Mutating a minibinder against a DUF1415 protein

The target was a DUF1415 domain-containing protein from unclassified Gammaproteobacteria.

Target sequence: MSDAEEQLRRWVERLVIGERLCPFASAPWATGRVRIAVCEAADDDGIYRAFLEEVERLLATDPAELETTLLAVPDALGDFADYLDMLAVLEQALAEAGLEGVLQIASFHPDYRFADEAADDHSHWTNRAPVPVFHLLREDSIGRAVASLEDPDAIPRRNRERMRELGIARLRALRDGREPG

Starting binder sequence: MATLSELRERARRGEEVSREEVRAAAEARIERLVDFQRRGLLSEERVEQKRAYYEDYLEEYYLRGFAR

Predicted complex (target, then binder):
């Protein structure tokens, strides 16, 4: 298991699942249906090719075997704006392949920032993974998850409050893989 | 070379950041966007929107004393 994969698994287990940021993640995670793919390419072309391979894999594989994919890019895109520019390229690729409405990409980055929030807002930490990640999601999976919720807006609101309760020092330790004392 | 984010962090720590470093980092980012456009990976419209954002970002930083 690569260092990047180990860091990402720990972050998912301890924060995403452990603090219940995504209540629908536990079952796919526990049953081995979440794939972590590590792209060691440092250049845009290599990242683009790795992304397309993961798109093809996800489409060709039954959700009962592979629900969703986290494409980690540990050796590139350390600058968040560079990451967002690549994200736009990958979203364009999905659109051109006719996959809007079939797949979507969720964003995770060590310096993640929601556009409409203050720079120091704690909510950014829900998406601050230890390495850049392009999370490929099936629209059908999202649709089922949302349909099961009484109040979908409660999740982001609850998560923001939980990030505030944990505090910056704890959040940084969780992102960076450092154990408390 | 240093990215705009790296230069901002250096400036926040009180390290010197020159106007030439900021311009070079912005130019490199814009060149990458133009390459995406030339290869058909981003539309001209999308590239122009991102270019305008980066030009505003540089001007704000320079006006606020981010670079000399």
């Amino acid at each position: 298991m690569s260092d990047a994969e180990e860091q990402l698994r720990r972050w998912v287990e301890r924060l995403v699942i452990g603090e219940r940021l995504c209540p629908f993640a536990s079952a796919p995670w526990a049953t081995g249906r979440v794939r972590i793919a590590v792209c060691e390419a440092a250049d845009d072309d290599g990242i683009y090719r790795a992304f397309l391979e993961e798109v093809e894999r996800l489409l060709a594989t039954d959700p009962a075997e592979l629900e969703t994919t986290l494409l980690a890019v540990p050796d590139a895109l350390g600058d968040f704006a560079d990451y967002l520019d690549m994200l736009a390229v990958l979203e364009q690729a999905l659109a051109e392949a006719g996959l809007e409405g079939v797949l979507q990409i969720a964003s995770f980055h060590p310096d993640y920032r929601f556009a409409d929030e203050a720079a120091d807002d704690h909510s950014h930490w829900t998406n601050r993974a230890p390495v850049p990640v392009f999370h490929l999601l099936r629209e059908d999976s999202i649709g089922r998850a949302v349909a099961s919720l009484e109040d979908p807006d409660a999740i982001p609101r609850r998560n923001r409050e939980r990030m505030r309760e944990l505090g910056i020092a704890r959040l940084r330790a969780l992102r960076d893989g450092r154990e408390p004392g | 070379m240093a990215t705009l984010s790296e230069l901002r962090e250096r400036a926040r720590r009180g390290e010197e950041v020159s106007r030439e470093e900021v311009r070079a980092a912005a130019e490199a980012r814009i060149e990458r966007l133009v390459d995406f456009q030339r290869r058909g990976l981003l539309s001209e419209e999308r590239v122009e929107q991102k270019r305008a954002y980066y030009e505003d970002y540089l001007e704000e930083y320079y006006l606020r004393g981010f670079a000399r």

Every structure and effect on binding described here was computed, and is best read as a plausible guess that no measurement has checked.

The first step changed the binder's R to S at position 29, R to K at position 39 and L to D at position 41. The variant ranked far lower than the start and was dropped. On the binder's second helix, R29 had formed salt bridges with target D79 and D82, and R39 with target D45, while loop residue L41 had rested against target Y48 and V89. The new complex could not be modelled reliably, but losing a positive charge and bringing an acid to a nonpolar patch were both plausible costs.

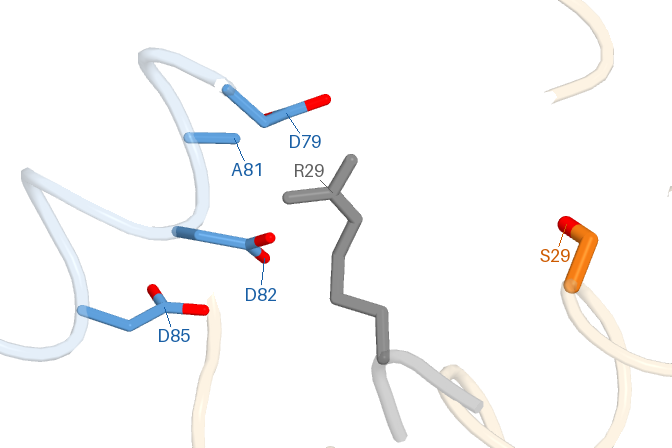
R to S at position 29, overlaid on the earlier pose, with the old side chain gray, the new one orange and target D79, A81, D82 and D85 blue. Each close-up shows one of several predicted models, with close polar atoms joined by dashes; a bond that most other predictions lack is treated as absent in the text.

Next came S to E at position 5, R to P at position 29 and L to A at position 42. Predicted affinity decreased sharply, leaving no dependable binding geometry. Binder S5 had hydrogen-bonded to target D79, which a glutamate would tend to repel. Proline could not keep the salt bridges of R29 and may have distorted the helix, while alanine offered less surface than leucine to target A88 and V89.

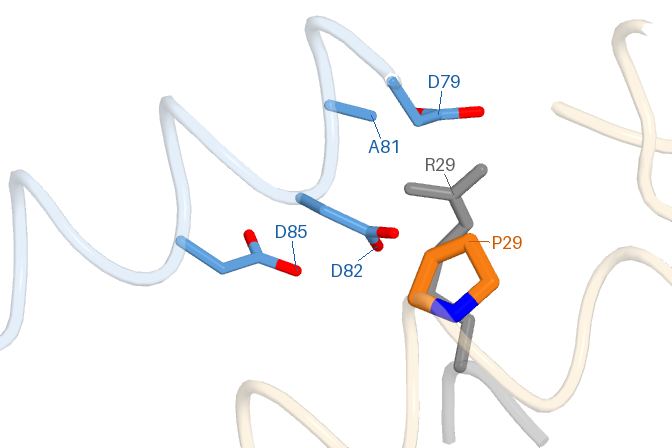
R to P at position 29, overlaid on the earlier pose, beside target D79, A81, D82 and D85.

The combination of F to I at position 36, K to R at position 50 and Y to F at position 54 was strongly disfavored by the calculation. Binder F36 had lain against target D44 and V89, and K50 and Y54 had held target D85 through a salt bridge and a hydrogen bond, respectively. The new contacts were uncertain, but removing the ring at 36 or the hydroxyl at 54 could have been responsible.

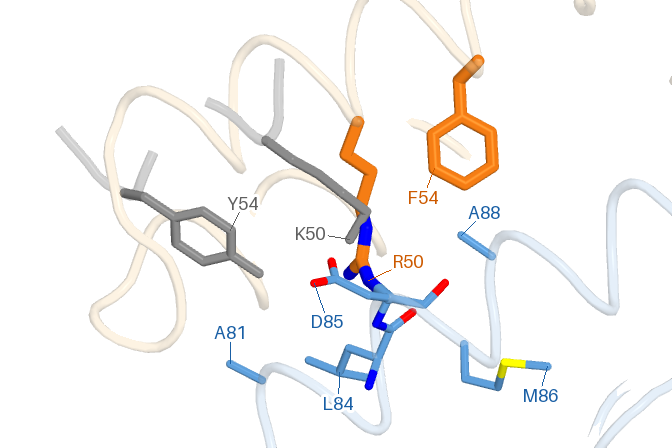
K to R at position 50 and Y to F at position 54, with target A81, L84, D85, M86 and A88.

Changing R to K at position 32 and F to A at position 36 gave a much poorer predicted binder, with no settled placement. Binder R32 had bridged target D44 and D82 and hydrogen-bonded to the D82 backbone. Lysine kept the charge but lacked the broad guanidinium group that can serve several partners at once, and alanine probably left the space of the F36 ring unfilled.

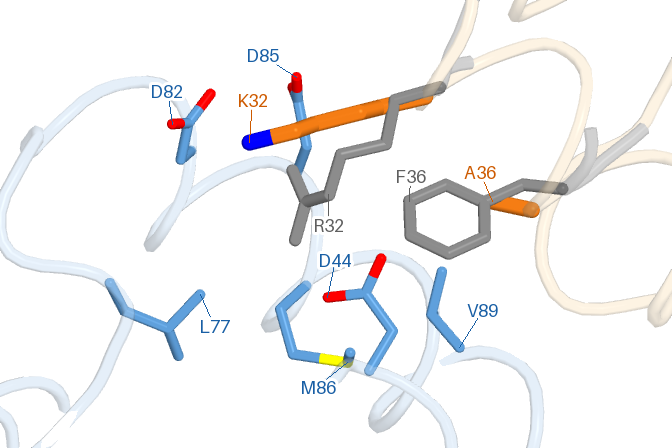
R to K at position 32 and F to A at position 36, overlaid on the earlier pose, with target D44, L77, D82, D85, M86 and V89.

A single mutation, R to K at position 29, ranked higher and gave the new working design. Lysine retained the salt bridges to target D79 and D82 and also packed against D82, while binder Y54 gained packing against target D85. The shorter cation seemed to fit this pair of acids more snugly.

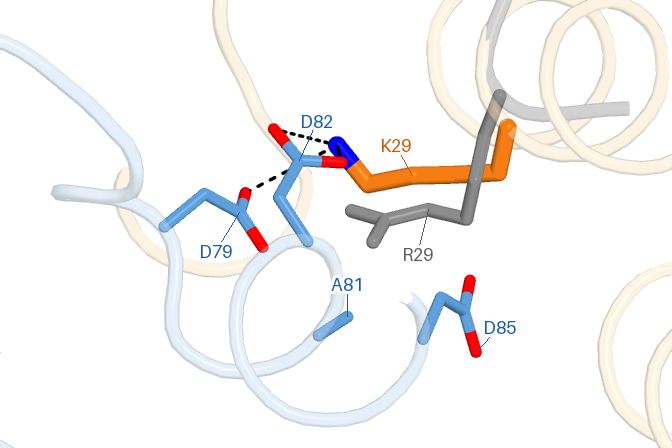
R to K at position 29, with target D79, A81, D82 and D85.

With L to Y at position 42, the modelled interface deteriorated severely. The leucine, in the loop between the binder's second and third helices, had sat on target A88 and V89, whereas the tyrosine variant could not be placed with confidence. This small nonpolar patch apparently had little tolerance for a bulky ring with a polar tip.

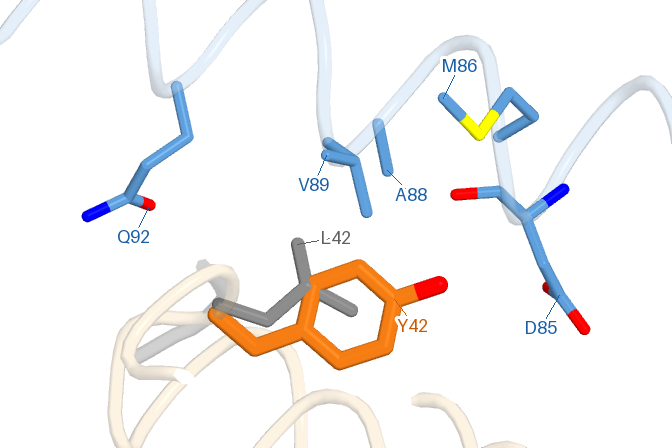
L to Y at position 42, overlaid on the earlier pose, near target D85, M86, A88, V89 and Q92.

The following step made L to M at position 4, F to L at position 36 and Y to E at position 54, and ranked far lower. Binder L4 had only grazed target D79, so the other mutations were likelier reasons that no reliable complex emerged. Leucine removed the aromatic face presented to target D44 and V89, and glutamate put a negative charge where Y54 had touched target A81 and hydrogen-bonded to D85.

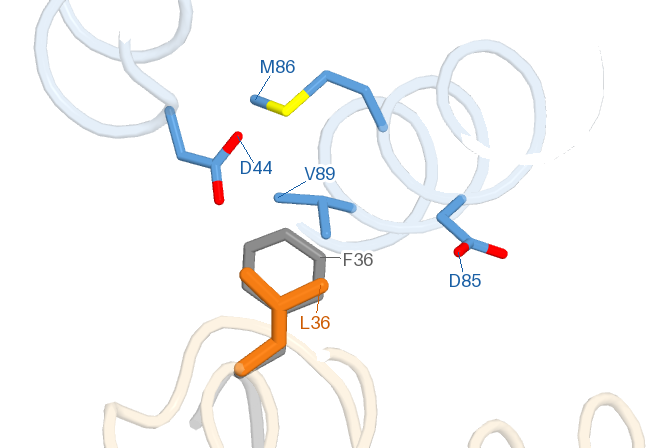
F to L at position 36, with target D44, D85, M86 and V89.

On the third helix, R to K at position 46, K to R at position 50 and Y to H at position 54 were made together. Predicted affinity increased, and all three entered the working design. Position 46 exchanged a salt bridge with target E91 for packing against A88. R50 kept the salt bridge to target D85 while its packing moved to L84, and H54 preserved the tyrosine's contacts with target A81 and D85, including the hydrogen bond.

Elsewhere, binder Y53 settled against target A81 and L84, K29 shifted its packing from target D82 to A81, and binder R8 and R12 no longer approached the like charge of target R113. Broader packing and less repulsion may both have helped, though no one mutation could be credited. Since arginine at 50 was acceptable here, its earlier companions, I36 and F54, became the stronger suspects in that loss.

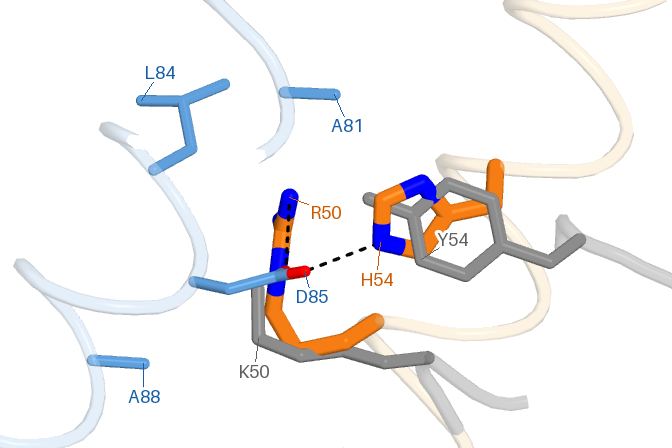
K to R at position 50 and Y to H at position 54, with target A81, L84, D85 and A88.

A variant carrying L to V at position 4, F to R at position 36 and L to F at position 42 was a far poorer predicted binder. Its position on the target was unresolved. Binder L4 had been marginal, but F36 and L42 had both covered target V89, which probably suited neither a charged group at 36 nor, as with tyrosine, a ring at 42.

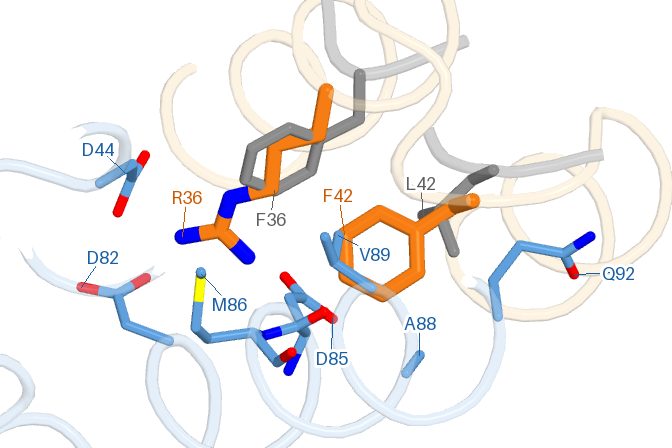
F to R at position 36 and L to F at position 42, overlaid on the earlier pose, with target D44, D82, D85, M86, A88, V89 and Q92.

The set of R to K at position 19, Y to F at position 61 and Y to L at position 62 was favored by the calculation and carried forward. None of these helical positions touched the target consistently before or after, and a salt bridge from binder E60 to target R113 was lost. The contacts did not explain the gain.

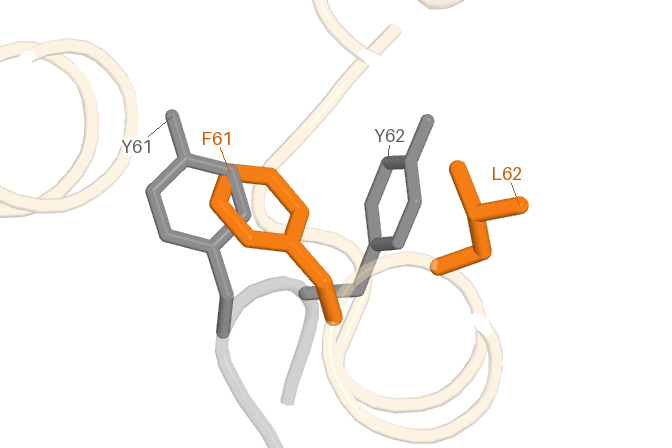
Y to F at position 61 and Y to L at position 62, with no target residue near enough to draw.

On its own, L to A at position 4 ranked lower, so leucine stayed. This first-helix residue went from brushing target D79 to making a backbone hydrogen bond with it. The added bond did not account for the decline, and showed that a new contact need not bring a better prediction.

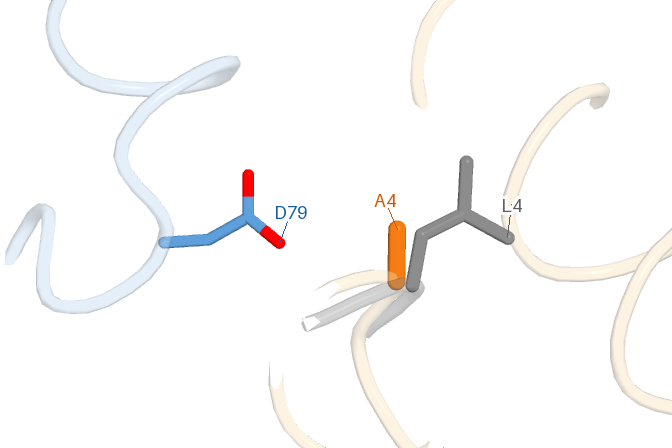
L to A at position 4, beside target D79.

After K to L at position 29, R to H at position 32 and F to Y at position 36, predicted affinity decreased steeply and no trustworthy pose remained. In the working design, K29 had paired with target D79 and D82, and R32 with D44, D82 and D85. Leucine and a mostly neutral histidine would leave that acidic cluster poorly compensated. Tyrosine also added a hydroxyl where F36 had met target D44, M86 and V89.

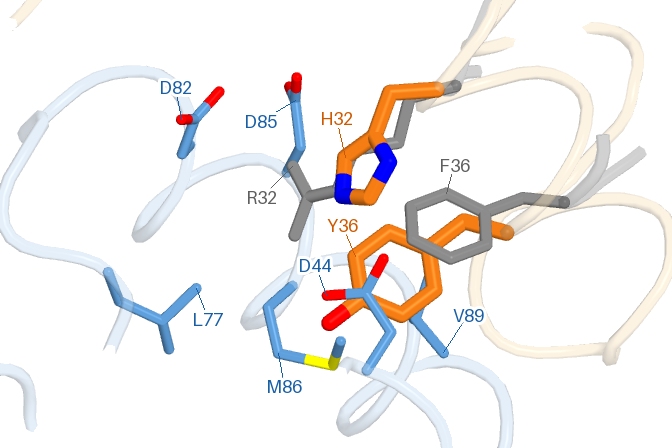
F to Y at position 36 and R to H at position 32, overlaid on the earlier pose, with target D44, L77, D82, D85, M86 and V89.

The lone mutation K to N at position 29 was heavily disfavored by the calculation. Lysine had reached target D79 and D82 and leaned on A81, but with asparagine the binder found no convincing placement. A short, neutral amide could offer hydrogen bonds, yet this site appeared to need positive charge, reach or both.

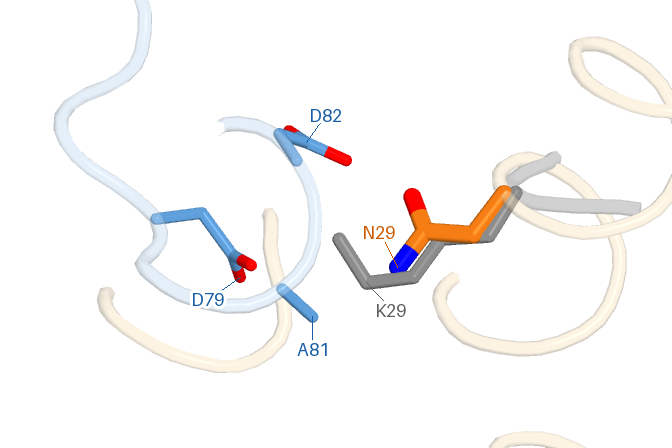
K to N at position 29, overlaid on the earlier pose, near target D79, A81 and D82.

Another step combined K to H at position 29, R to E at position 39 and R to W at position 50, and the modelled interface deteriorated drastically. The original cations had paired with target D79 and D82, with D45 and with D85, respectively. No new contacts could be assigned, but all these salt bridges were presumably compromised, and glutamate would have faced target D45 with a like charge.

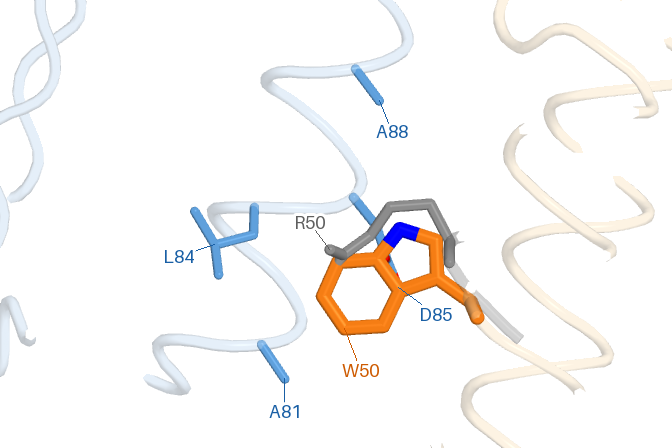
R to W at position 50, overlaid on the earlier pose, with target A81, L84, D85 and A88.

Mutating L to R at position 63 and F to L at position 66 produced a better predicted binder, which became the working design. Both positions lay near the binder's C terminus, without lasting target contact in either form. Extra positive charge might have suited the acidic target from a distance, but no direct interaction explained the result.

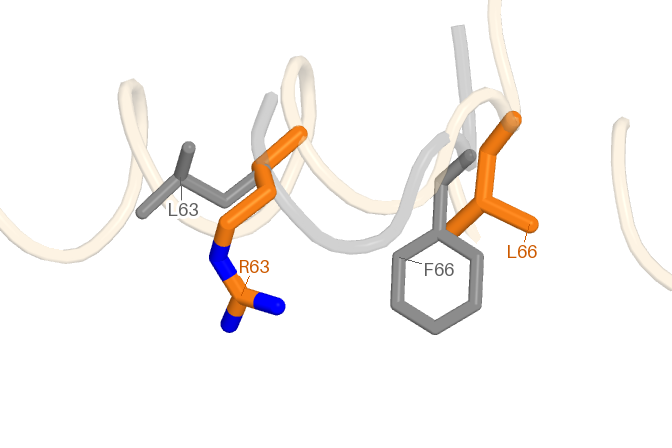
L to R at position 63 and F to L at position 66, with no target residue close enough to show.

With K to Q at position 29, L to Q at position 41 and K to S at position 46, the design ranked far lower and its docking was uncertain. Binder K46 had scarcely reached target Q92. More probably, the cost came from neutralizing position 29 again, or from placing a polar amide where L41 had rested on target Y48.

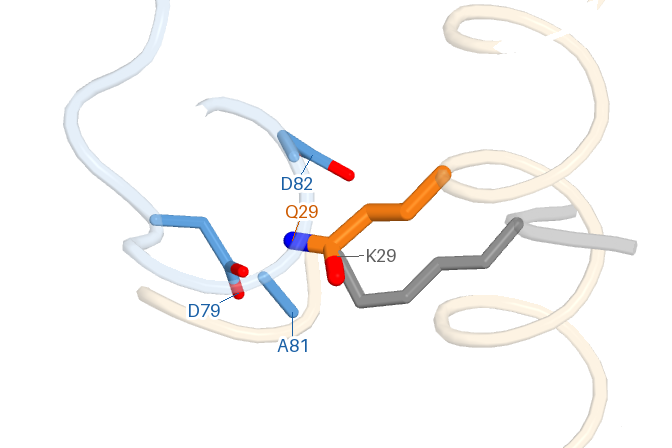
K to Q at position 29, overlaid on the earlier pose, beside target D79, A81 and D82.

For L to A at position 4, L to R at position 33 and F to E at position 36, predicted affinity decreased greatly, with no clear bound arrangement. Binder L33 had packed against target D85, and although arginine might have paired with that acid, any benefit was hidden. Glutamate at 36 probably repelled target D44 and suited V89 poorly, and alanine at 4 had already been unfavorable alone.

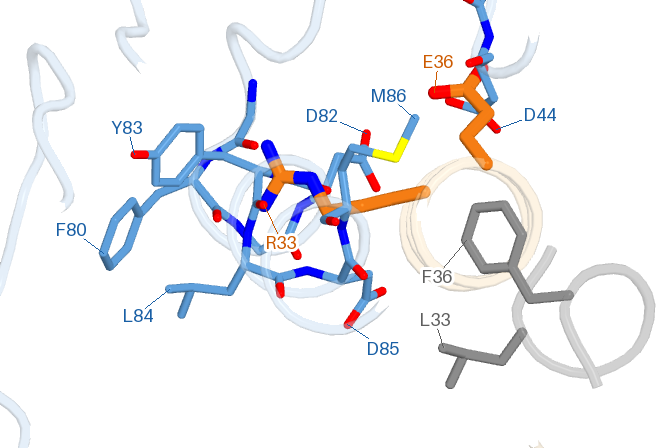
L to R at position 33 and F to E at position 36, overlaid on the earlier pose, with target residues including D44, D82, D85 and M86.

The best design overall ranked far higher than the start. It carried the new residues K19, K29, K46, R50, H54, F61, L62, R63 and L66, and its interface was predicted with confidence.

Final binder sequence: MATLSELRERARRGEEVSKEEVRAAAEAKIERLVDFQRRGLLSEEKVEQRRAYHEDYLEEFLRRGLAR

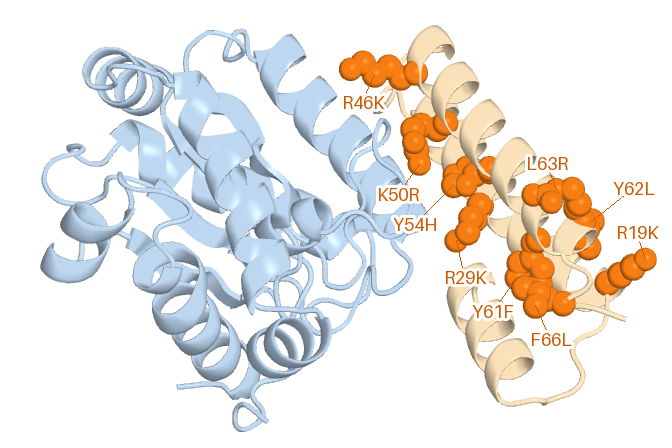
The whole final complex, with the target pale blue, the binder pale orange and side chains that differ from the start as orange spheres.

The predictions favored a binder that met the target's aspartates with long, positive side chains: lysine in preference to arginine at 29 for target D79 and D82, arginine at 32 for D44 and D82, arginine at 39 for D45, and a cation at 50 for D85. Target D85 was also served by binder L33 and a hydrogen-bonding ring at 54, and target D79 by binder T3 and S5. Nonpolar packing completed the interface, with binder F36 and L42 around target V89, binder L41 on target Y48, and binder Y53 on target A81 and L84.

The clearest things to avoid, each seen in a single mutation, were a short neutral residue at 29, a bulky aromatic at 42 and, less severely, alanine at 4. The calculation also disfavored every variant that replaced F36 or added an acid to the binding face, although those mutations always came with others.